Changing a nanobody against a Micromonosporaceae helix-turn-helix protein

The surface covered by this nanobody was a largely helical patch on a helix-turn-helix protein from Micromonosporaceae, where lysines and arginines surrounded an exposed tyrosine and neighbouring histidines. Every structure and binding outcome here came from prediction, not measurement.

Target sequence: MSSTSVTDVEGLRALAHPARLRILDLLRVHDRLTASECAAQLKLSPKSCSYHLHVLAKQGLVEQGSPLAEDTRQRPWQRRFDEVWMPPPGKTGGADSDNARTDAIGAAARHDLALFLSFLASPEAGSDDWASSTTVHTRTVLMTPAELKAWGEAVEEITRCHVEKASRTRHDGRSPVRLAVRGFAQTAPGTGTAE

Starting binder: DVQLVESGGGLVQPGGSLRLSCAYSGSTSNIFEIDWYRQAPGKERELVAGISINLANGADSTNYADSVKGRFTISRDSAKNTVYLQMNSLKPEDTAVYYCNADSADYDTENDYWGQGTQVTVSS

Predicted complex (target, then binder):
Amino acid sequence: MSSTSVTDVEGLRALAHPARLRILDLLRVHDRLTASECAAQLKLSPKSCSYHLHVLAKQGLVEQGSPLAEDTRQRPWQRRFDEVWMPPPGKTGGADSDNARTDAIGAAARHDLALFLSFLASPEAGSDDWASSTTVHTRTVLMTPAELKAWGEAVEEITRCHVEKASRTRHDGRSPVRLAVRGFAQTAPGTGTAE
Amino acid sequence: DVQLVESGGGLVQPGGSLRLSCAYSGSTSNIFEIDWYRQAPGKERELVAGISINLANGADSTNYADSVKGRFTISRDSAKNTVYLQMNSLKPEDTAVYYCNADSADYDTENDYWGQGTQVTVSS
């Protein structure tokens, strides 16, 4: 399992777009696809997909191979990394960096929600196996920052173990699943400082 | 932003040759595709030829519509920021306005860029 952490402004801006997040997901499921194949799956034009793929490639998140044949624009595309991490929110490197990070994290959250709502509207939401396996939890819990950090680290370790175990075992009947977790302080009404 | 200016169009007899130029300027370092399209009166715009640029190593690859293969050649002079379309063995069916189009990998703009077009007329 290969991973990268995206910390620079241009990389974060590349991740702050729903079409680019959808392309990354598609290439996670399929090892190699041309721009036309991505377009067919995502219901985008081949030109739009090619644009988004090149934006991602400039940031080292995907790579293109040689053309499939001489005198053609068809090229296979693949991810360079299995996982892409974003830094947590905070002030580092000035306003542009902070804004780009917030935008990327926000885009990822909206994308996760869109995928979940799409699942709820799909036949799988009524299936005996996928519906009963779906987890939805929402809680408000009183914690210190240290307690929240410890919880986040524990969740990450559990998730890593399950993902690695699944990747070692190849079974028929696997589908792409979304695992998304967010733990954060609920802000109180008040000043511009965290209270 | 990218600006494109086409030139080199004109009137030519069947079997003749023309060389079109597309000069590109502005934010050019992220351009990954430069294409020639053409549009005959009453017809839809169609792709004629293209150059794809690998942004990692700068290598070019070319492609052509079947109708122009063997007759047209696309090339790029990166020092002059210019793409050429050499059109040989011209036929009346090649009569059209020829447009240059560029795609750029700028994160904040999905729009492609178009030139104003240059007229090519193949007539006796």

Residues were numbered sequentially along each chain, not by an antibody scheme. Each round changed the parent sequence, meaning the best design so far.

Round 1. With N30S, D106T and Y107D, predicted binding went down. In the parent sequence, N30 hydrogen-bonded to target K58, the D106 backbone to target Y51, and Y107 lay against target E10 and R13. The variant could not be placed reliably, so its contacts offered no explanation, and it was dropped.

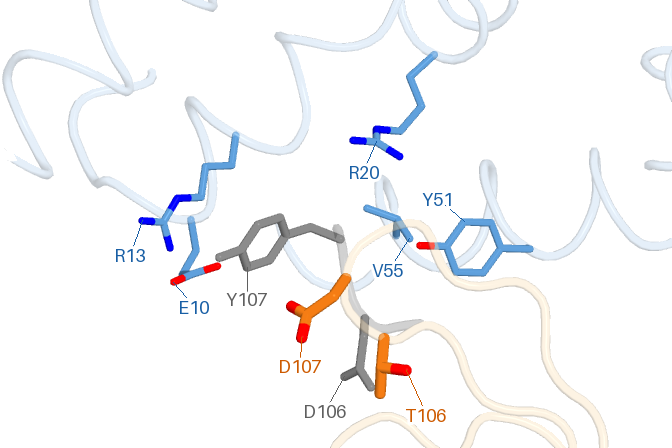
Y107D and D106T with target E10, R13, R20, Y51 and V55 (old side chains gray, new ones orange, target residues blue). Only one of the repeated predictions is pictured each time, with dashes for its possible hydrogen bonds; the text goes by what most predictions agree on, which may be fewer bonds.

Round 2. The N30S, N54S, A56V variant was predicted to associate less readily and was set aside. Binder N54 had only grazed target Q64 and R75, and binder A56 had no steady partner. Shortening binder N30 may have cost its hydrogen bond, but no dependable structure showed this.

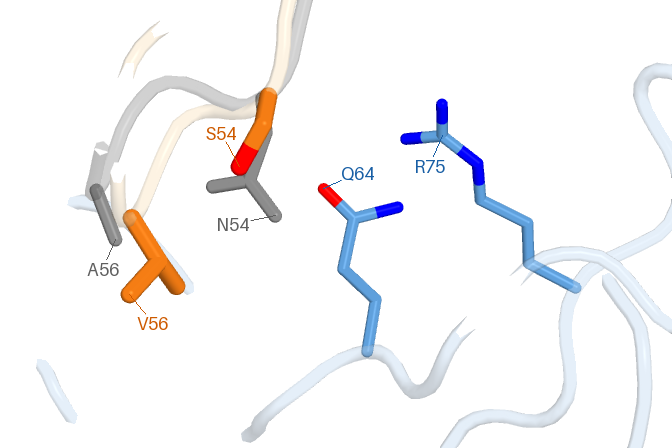
A56V and N54S on the parent pose, with target Q64 and R75.

Round 3. Together, N30S, L55Y and N101K reduced modelled affinity and were not kept. Binder L55 had brushed target H54, while binder N101 hydrogen-bonded to target K47. Facing one lysine with another could have caused repulsion, although the new arrangement was uncertain.

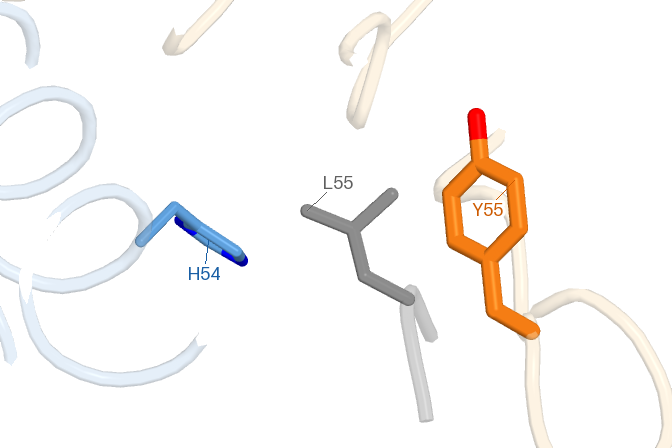
L55Y on the parent pose, with target H54.

Round 4. With N54M, D103A and E110G in place, the binder was expected to bind worse, so the parent sequence stayed. Binder D103 had formed a salt bridge with target K47, and binder E110 a hydrogen bond with target S48. Alanine and glycine lack side chains capable of either, though the variant's own contacts were unresolved.

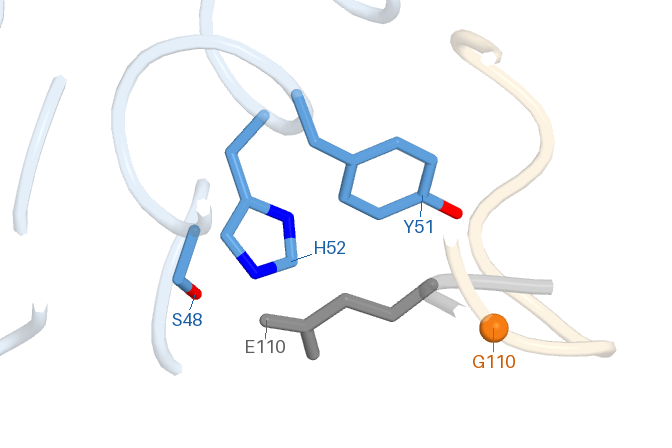
E110G on the parent pose, with target S48, Y51 and H52.

Round 5. Under S104L, A105F and T109L, computed binding was impaired, and the changes were discarded. The binder's small A105 had nestled against target H54 and V55, with binder S104 and T109 near target Y51. Three bulkier side chains may have crowded this helix, but no clear pose emerged.

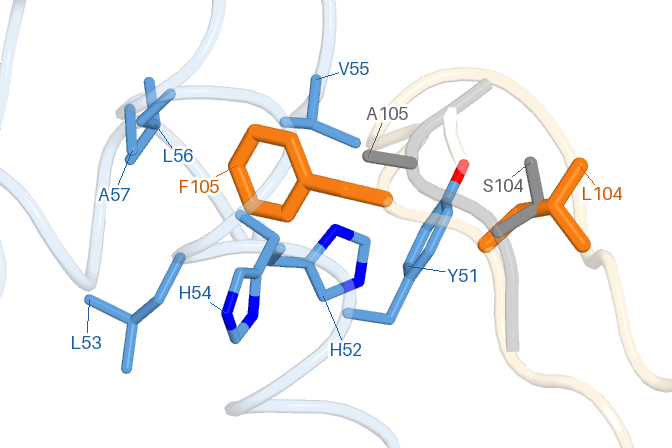
A105F and S104L on the parent pose, with target Y51 through A57.

Round 6. With D103F, D106T and T109S, predicted binding fell, and the parent sequence was retained. Binder position 103 gave up the charge that had paired with target K47. Binder D106 and T109 had bonded to target Y51 through backbone atoms, which substitution leaves available. Without a trustworthy pose, the cause remained open.

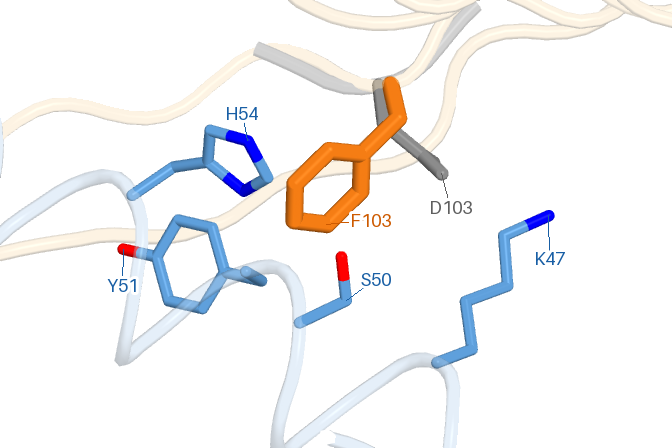
D103F on the parent pose, with target K47, S50, Y51 and H54.

Round 7. The N54L, D103W, D106M variant associated less readily in the prediction and went no further. Three polar binder residues became hydrophobic, including those beside target K47 and Y51. Such side chains generally pay off when buried, and the model was too uncertain to show whether these were.

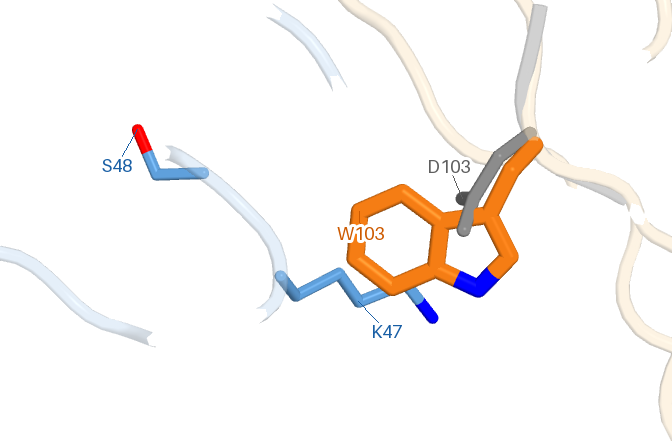
D103W on the parent pose, with target K47 and S48.

Round 8. The combination of F32Y, E33D and S52N lowered modelled affinity and was dropped. Binder F32 had rested on target S50, Y51 and H54, binder E33 had paired with target R73, and binder S52 had skimmed target R75. Even an added hydroxyl or a shorter acid can disturb a fit, though no reliable pose showed whether either did.

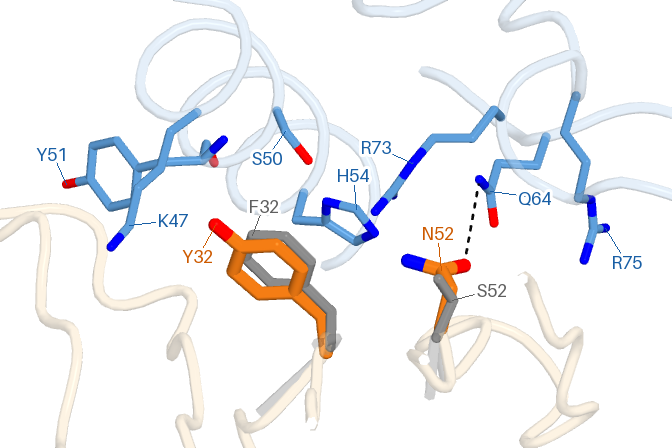
F32Y and S52N with target K47, S50, Y51, H54, Q64, R73 and R75.

Round 9. Carrying Y107V, D108G and E110V, the binder was expected to bind worse, and the parent sequence stood. Valine could not reproduce the side-chain hydrogen bonds from binder Y107 to target R13 or binder E110 to target S48. Glycine may also have loosened this loop, CDR3, but the new contacts were undetermined.

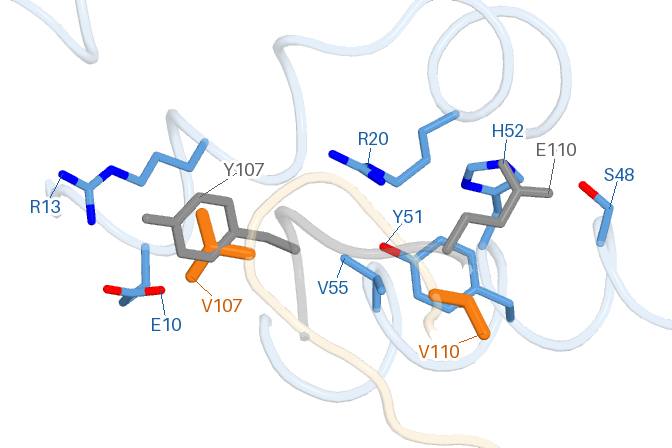
Y107V and E110V on the parent pose, with target residues including R13, S48 and Y51.

Round 10. Under N30R, D106V and Y107K, computed binding was impaired, and none was kept. Positive charges replaced binder residues that had touched target K58 and R13, while an acid was removed. Repulsion from this basic surface was a reasonable inference, though the variant had no dependable placement.

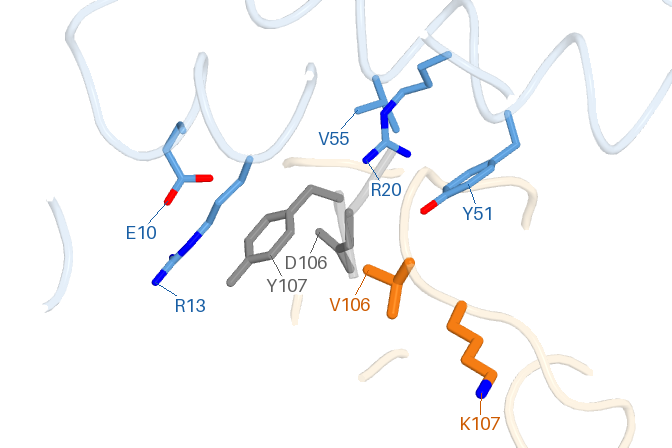
Y107K and D106V on the parent pose, with target E10, R13, R20, Y51 and V55.

Round 11. With D103N, D106T and D108N, predicted binding went down, leaving the parent sequence in place. Side-chain sizes hardly changed, but CDR3 lost three negative charges, including a partner of target K47. Overall attraction to the basic patch may have weakened, although individual contacts could not be assigned.

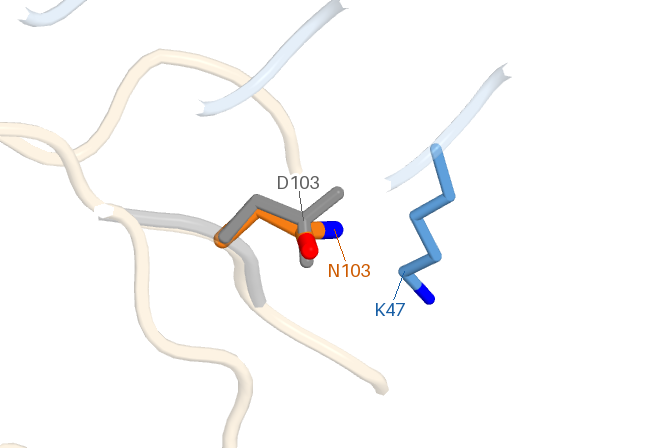
D103N on the parent pose, with target K47.

Round 12. The F32I, D103E, Y107K variant was predicted to associate less readily and was discarded. It removed the binder's ring from target S50, Y51 and H54, lengthened the acid facing target K47, and put a lysine where tyrosine had met target R13. The uncertain pose could not separate these effects.

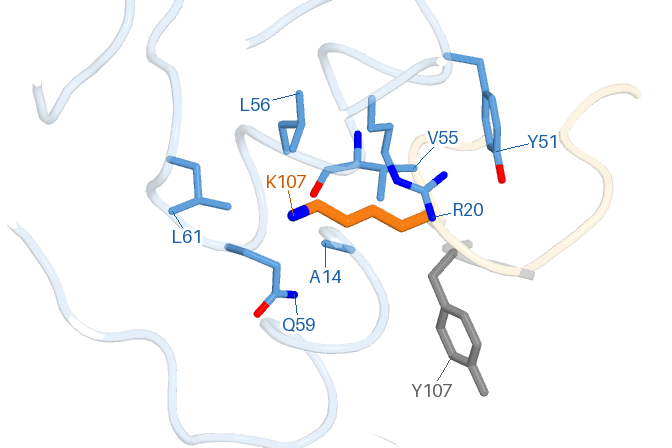
Y107K on the parent pose, with target residues including A14, R20, Y51 and V55.

Round 13. Together, F32D, L55M and S104D reduced modelled affinity and were set aside. Binder L55 and S104 had made only glancing contacts, so losing the aromatic packing of binder F32 was the likeliest explanation, unconfirmed by any clear structure. Simply adding negative charge was not enough.

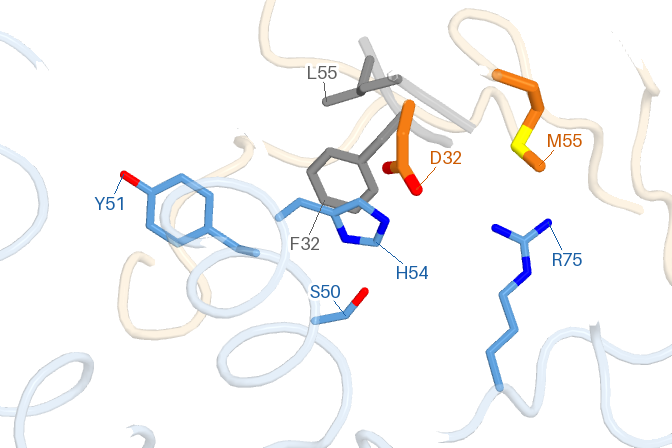
F32D and L55M on the parent pose, with target S50, Y51, H54 and R75.

Round 14. With D103F, D106T and Y107D in place, the binder was expected to bind far better, and this became the parent sequence. The pose shifted. Where binder Y107 had met target E10 and R13, D107 formed a salt bridge with target R20 and lay against target H17, adding a backbone hydrogen bond. Binder F103 rested on target K47 and S48, while binder T106 only grazed target Y51. Binder D35 left target R73 for K47, perhaps compensating for the lost D103 salt bridge. Binder A56 gained contact with target A57 and K58, whereas binder N30 and E33 lost their bonds to target K58 and R73, respectively. All three changes had appeared in losing combinations in rounds 1 or 6, suggesting that their value depended on their companions.

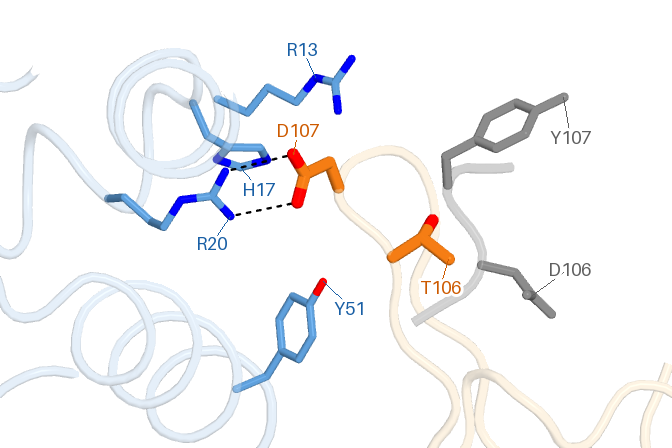
Y107D and D106T, with the earlier binder overlaid on the variant's pose, beside target R13, H17, R20 and Y51.

Round 15. Under I53T, N54S and A56V, computed binding improved, and all three were carried forward. Binder position 53 still had no steady partner, S54 now brushed target H54, and binder V56 kept contact with target A57 but not K58. Elsewhere, binder L55 settled against target Y51 and V55, and binder Y37 hydrogen-bonded to target K47, although binder D107 lost its packing against target H17. The benefit may have been indirect, through reshaping of the CDR2 loop. N54S and A56V had lost in round 2, with a different parent sequence and third change.

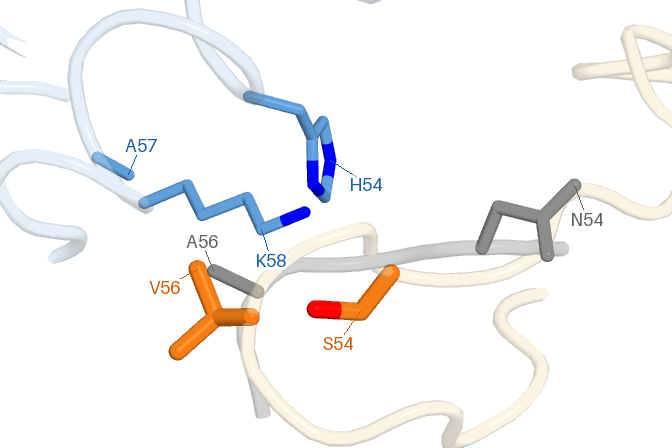
A56V and N54S with target H54, A57 and K58.

The round 15 design was the best overall, combining I53T, N54S, A56V, D103F, D106T and Y107D. It was predicted to bind far better than the start, with moderate confidence in its interface.

Final binder: DVQLVESGGGLVQPGGSLRLSCAYSGSTSNIFEIDWYRQAPGKERELVAGISTSLVNGADSTNYADSVKGRFTISRDSAKNTVYLQMNSLKPEDTAVYYCNAFSATDDTENDYWGQGTQVTVSS

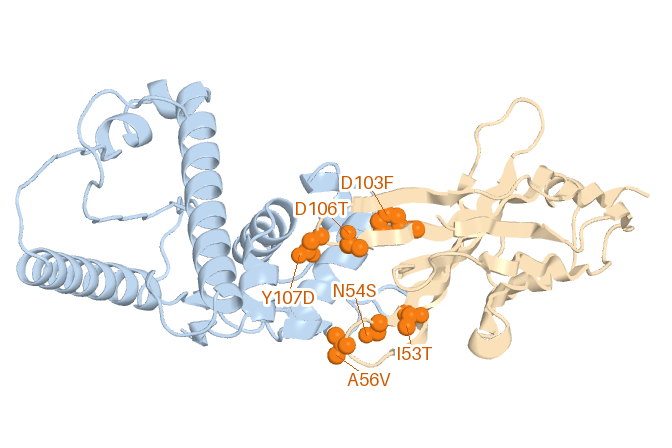
The whole final complex, with the target pale blue, the binder pale orange and side chains differing from the start as orange spheres.

The predictions favored a binder that surrounded target K47 with acids at positions 35 and 112, hydrogen-bonding side chains at 37 and 101, and an aromatic ring at 103. They also favored hydrophobic cover for the target helix from S50 to A57, supplied by binder F32, L55, V56 and the small A105. An acid at binder 107 paired with target R20, and binder E110 hydrogen-bonded to target S48 and H52. Not every contact was complementary, since binder K69 sat close to the like-charged target R73.

The predictions disfavored combinations that added positive charge to the binder, replaced its F32, stripped the polar side chain from its E110, or added bulk at its positions 104, 105 and 109 together. No change was tested alone, so these preferences applied to combinations: acids placed to meet the target's basic residues, around well-fitted hydrophobic contacts.